Student: The target is a 3'-5' exonuclease from Sphingobacterium.

Target sequence: MKDIMIDIETMGTKPYSVILSIGAVKFDINTGDIGEQFYRVIDVKSSKKAGLVFDFDTVMWWANQPDDVRESILEGKNSLFLVLCDLMMFIGTDKATLWSNSPSFDLSLIRNACERVDIEPIWQYWQERDVRTISGLKPDVRKSMSRNGNAHHAIDDCIYQVKYLVSTLSKLKINS

Starting minibinder: MSISGSGSSETVEILREIFEIGKSFARFLRRILKRLRKKKDESDDEDAEEIQEIIDFVKEIQLEAFQFLREVDDLLQ

Tutor: All structures and effects on binding discussed here are computational predictions, not laboratory measurements.

Student: How does a mutant with K34S and R70H compare with the starting binder?

Tutor: It ranks far lower, so the start remains the template, our best design so far. Originally, K34 on helix 1 rests against the target's E120, while R70 on helix 2 forms a salt bridge with target D86 and a hydrogen bond with N78. The mutant cannot be placed reliably, and neither mutation can be singled out.

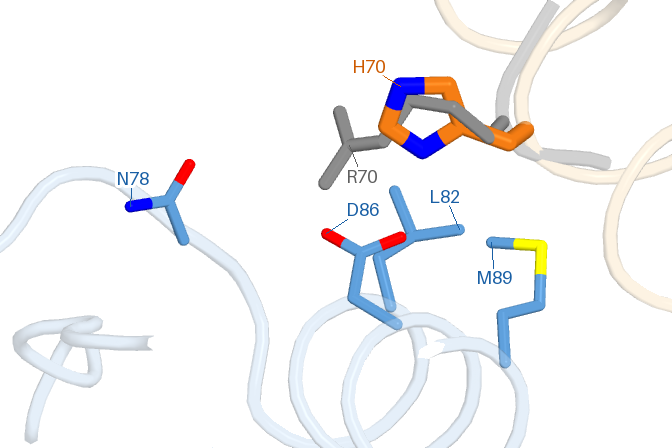
R70H near target N78, L82, D86 and M89, with the old side chain gray, the new one orange and target residues blue. Dashes in these pictures mark polar contacts in a single prediction; the text counts only contacts that most of the models share.

Student: What about R37V with R70E?

Tutor: This is far inferior by the score, again without a dependable pose. Valine cannot reproduce R37's salt bridge to target E120 or hydrogen bond to Q124, and glutamate may repel target D86.

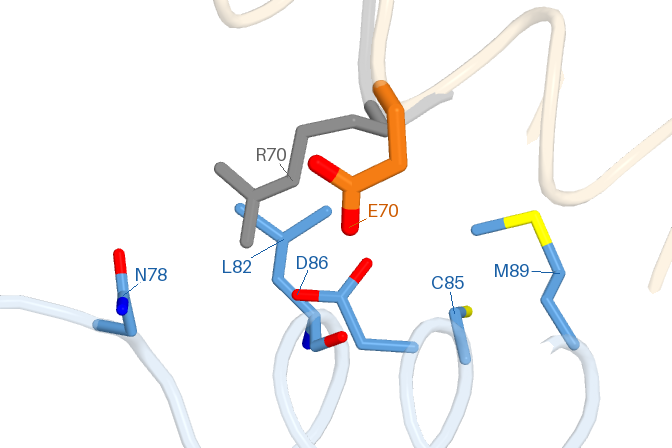
R70E beside target N78, D86 and M89.

Student: And L63V with L69Y, both on helix 2?

Tutor: The modelled interface deteriorates. L63 nestles among target M88, M89, G92, T93 and I122, whereas the shorter valine reaches only T93. Tyrosine keeps position 69's contact with target F81 and adds C85, so lost hydrophobic packing at 63 seems the likelier cause.

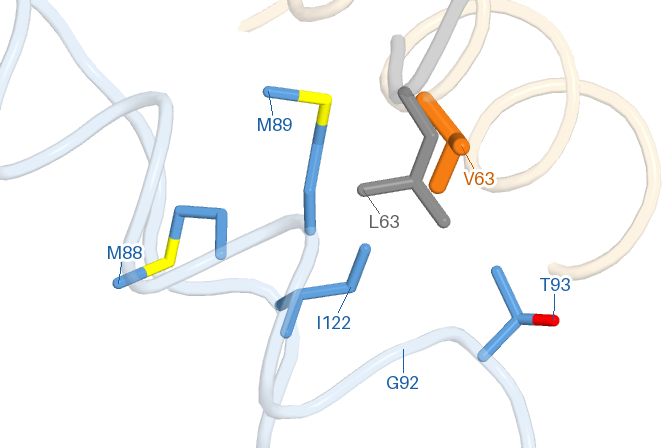
L63V among target M88, M89, G92, T93 and I122.

Student: What happens with K34S and R37T?

Tutor: The mutant ranks lower. Neither short side chain keeps a stable hold on the target, so their contacts with its E120 and Q124 disappear. Binder R30 gains a salt bridge to target D118, apparently too little to compensate.

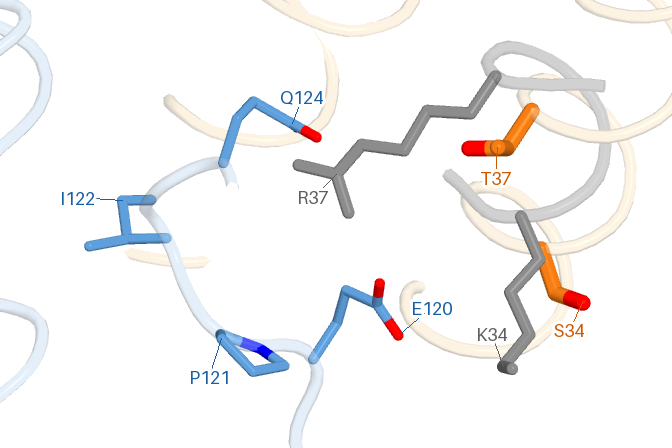
R37T and K34S near target E120 and Q124.

Student: How does A26H on helix 1 fare?

Tutor: It ranks about level, and the template stays. Alanine makes no lasting contact, and histidine only grazes target D118. Changes elsewhere may cancel: binder Q62 gains a hydrogen bond to the target's E120 backbone, for example, while R27 loses its salt bridge to D118.

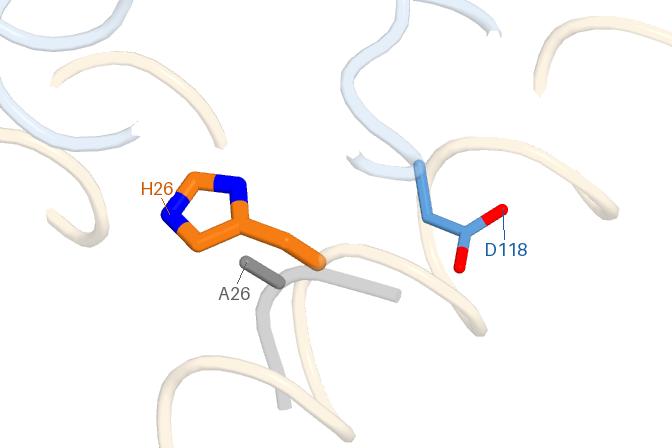
A26H beside target D118.

Student: What does L63F do?

Tutor: It is computed to be strongly unfavorable. Phenylalanine still touches target M89, G92 and T93 but loses M88 and I122. The rigid ring probably cannot settle where leucine does, which suggests that shape matters here as well as hydrophobicity.

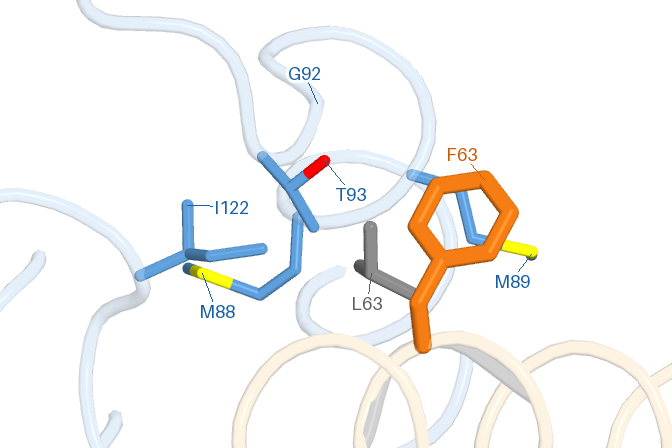
L63F with target M88, M89, G92, T93 and I122.

Student: And E60N, on the same helix?

Tutor: The ranking hardly moves, and it is not adopted. E60 leans on target T93 and hydrogen-bonds to it, while asparagine merely brushes it. That bond appears dispensable.

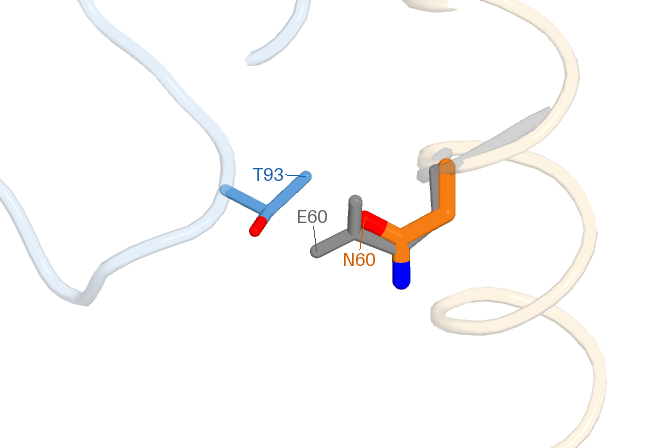
E60N next to target T93.

Student: What comes of L69V with R70E?

Tutor: The pair is inferior by the score. Valine still meets target F81. Glutamate lies against target L82 and M89, but gives up arginine's bonds to N78 and D86 and puts a negative charge near that aspartate. Repulsion is a plausible cause, though the mutations are not separated.

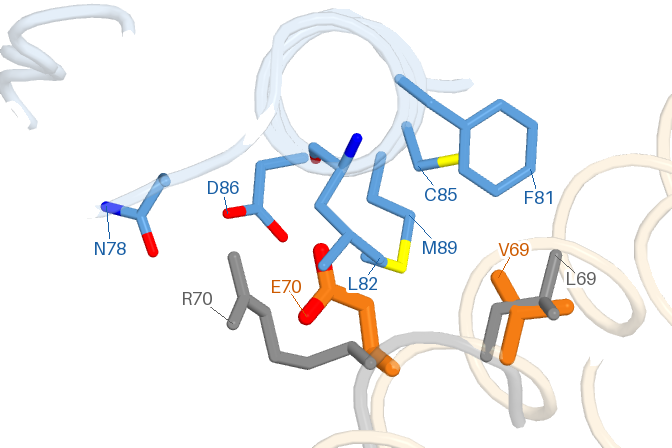
R70E and L69V near target F81, L82, D86 and M89.

Student: How about R37K?

Tutor: It is roughly equivalent by the score and is not kept. Lysine preserves the salt bridge to target E120 but loses arginine's contacts with Q124, seemingly at little cost.

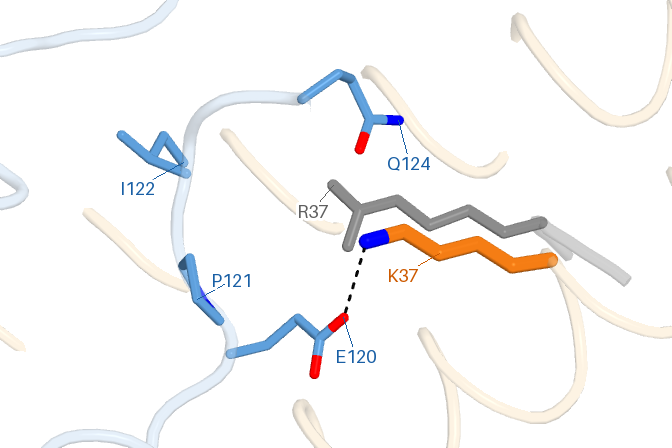
R37K near target E120 and Q124.

Student: And R30S together with R37F?

Tutor: The modelled interface improves, and this mutant becomes the template. Both arginines give up salt bridges to target E120. Serine instead hydrogen-bonds to that residue's backbone and stays against I119, while phenylalanine lies on E120 and Q124. Binder R27 swaps its salt bridge with target D118 for a hydrogen bond to the V117 backbone. Close packing and backbone bonds may suit this loop better than charge pairing, but neither mutation can claim the credit alone.

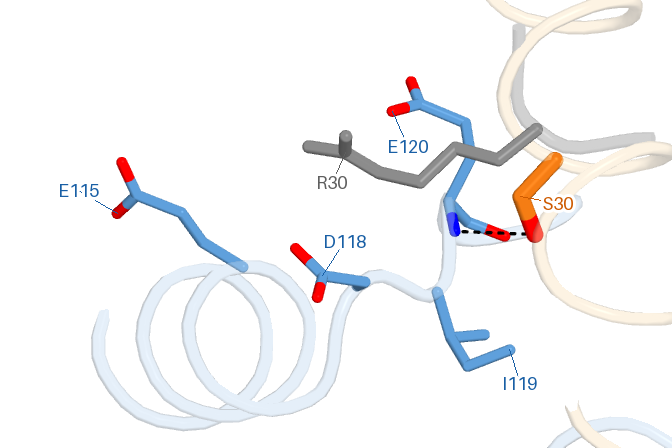
R30S beside target D118, I119 and E120.

Student: What is the effect of G7L?

Tutor: It is computed to be neutral, so the template stands. Neither glycine nor leucine engages the target from this early position in helix 1.

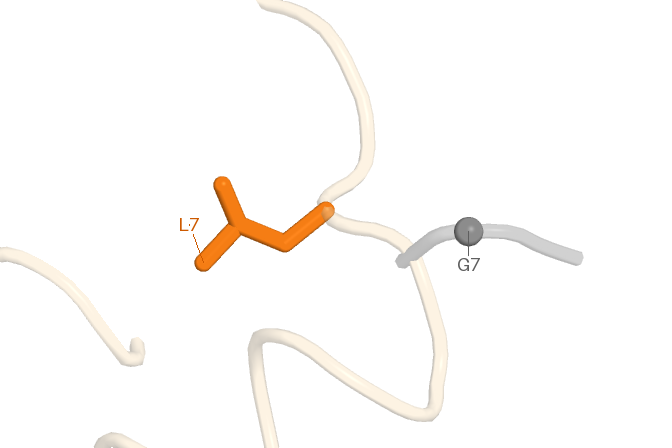
G7L, with the old binder overlaid on the new pose and no target residue near enough to draw.

Student: What about R27H with E60L?

Tutor: They rank about even with the template and are left out. Histidine hydrogen-bonds to the target backbone at D118 instead of V117 and adds contact with F81. Leucine stays against target T93 without glutamate's hydrogen bond. Both positions seem tolerant, although opposing effects could be hidden.

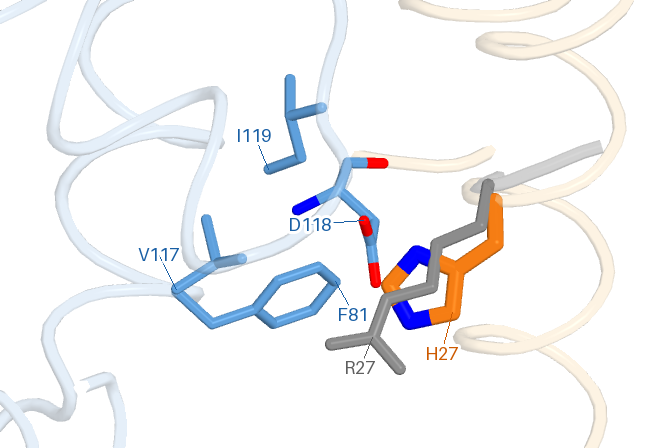
R27H near target F81, V117 and D118.

Student: And E60D with L63S?

Tutor: The modelled interface deteriorates sharply. Aspartate lets go of target T93, and serine retains only a faint touch on M89 where leucine also covers M88, G92 and T93. Since position 60 tolerates other changes, I suspect the small polar serine, which leaves a hydrophobic patch poorly covered.

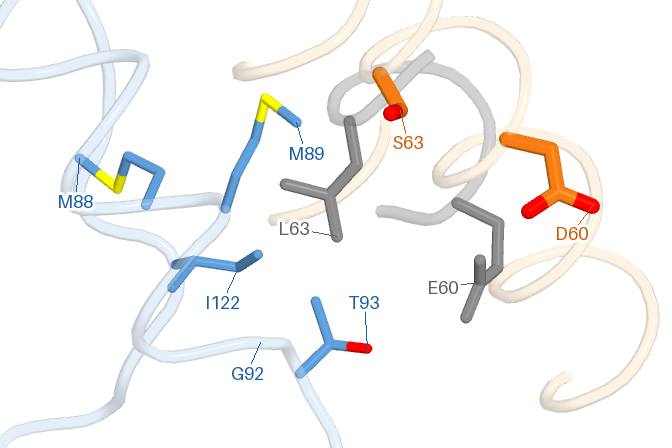
L63S and E60D with target M88, M89, G92 and T93.

Student: Where does R27K land?

Tutor: About level, so arginine stays. Lysine still rests on target D118 and forms a salt bridge with it, replacing the hydrogen bond to the V117 backbone. It looks like an even trade.

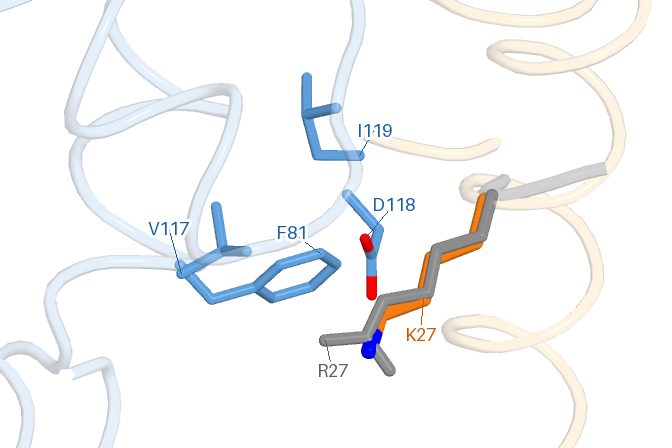
R27K beside target V117 and D118.

Student: What does K59I on helix 2 do?

Tutor: It ranks higher and joins the template. Isoleucine loses lysine's hydrogen bond to the backbone of target I122 but still packs against that residue. Binder L33 now meets target E120 and I122, and binder Q52 hydrogen-bonds to Q124, although contacts with target T93 are lost. A compact hydrophobic side chain probably helps both helices close around I122.

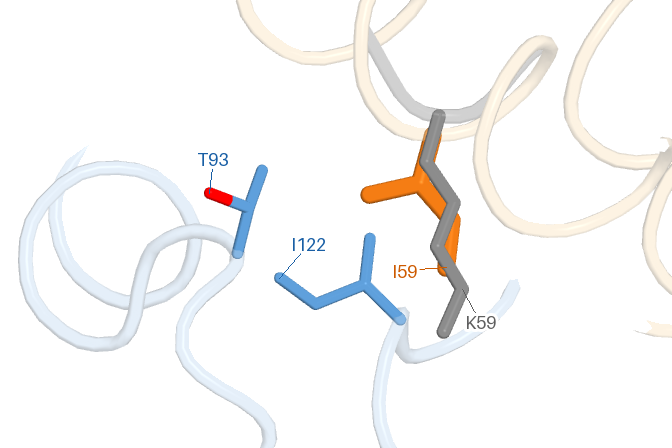
K59I near target T93 and I122.

Student: And K34N with I59W?

Tutor: That mutant is computed to be highly unfavorable and is dropped. Asparagine keeps the contact with target E120. Tryptophan spreads beyond target I122 onto M88, M89, G92 and T93, but binder L33 loses E120 and I122, and binder F19 loses target F81. The bulky ring may pry helix 1 away, though K34N could contribute.

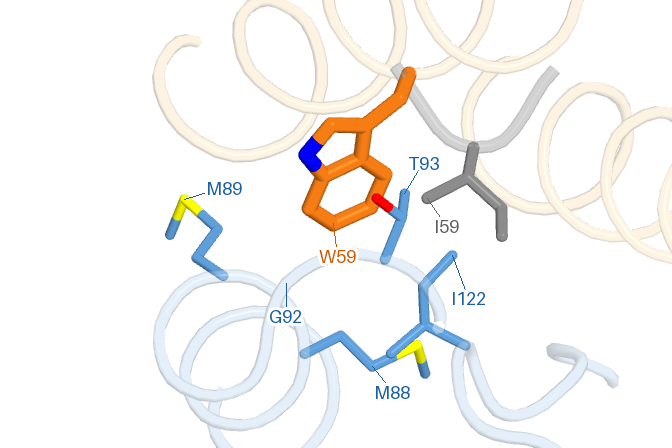
I59W among target M88, M89, G92, T93 and I122.

Student: How do R27A and F66H fare?

Tutor: They rank lower, leaving the template unchanged. Alanine loses the bond to the target's V117 backbone and only skims D118. Histidine, on helix 2, touches target C85, M88 and M89 just as phenylalanine does, so those contacts alone explain little. Its more polar ring may suit these sulfur-containing side chains less well. Binder L33 and I59 also lose target I122.

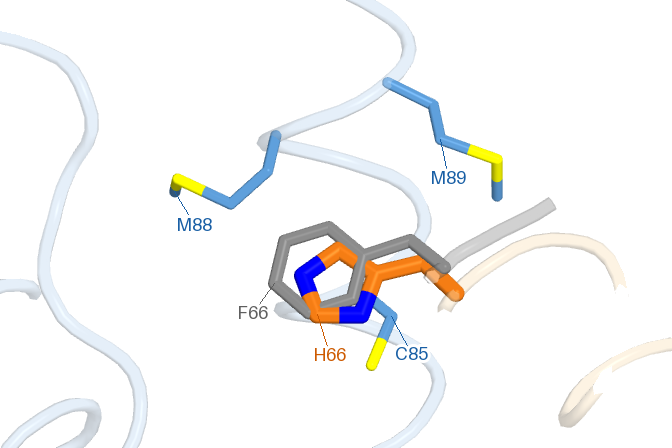
F66H against target C85, M88 and M89.

Student: Which design is best overall?

Tutor: The one carrying R30S, R37F and K59I. It is far superior to the start by the score, and its interface is predicted with confidence.

Final sequence: MSISGSGSSETVEILREIFEIGKSFARFLSRILKRLFKKKDESDDEDAEEIQEIIDFVIEIQLEAFQFLREVDDLLQ

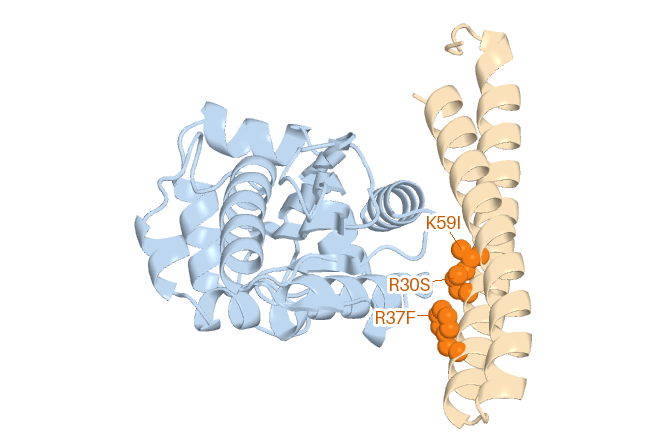
The final complex, with the target pale blue, the binder pale orange and side chains that differ from the start as orange spheres.

Student: So what does this target want from a binder?

Tutor: The predictions favor a well-fitted hydrophobic face. Binder L63 and F66 cover target M88 and M89, binder F19 and L69 meet F81, and binder L33 and I59 flank I122. Along the target's loop around E120, they favor a small hydrogen-bonding residue at binder position 30 combined with an aromatic one at 37. Arginine at 70 appears worth keeping opposite target D86, although it is only ever changed alongside another position. Positions 27 and 60 allow some variety.

The predictions argue most directly against an aromatic ring at 63. Paired mutations also suggest avoiding smaller or polar residues there, tryptophan at 59, histidine at 66, a negative charge at 70, and shortening 34 and 37 together.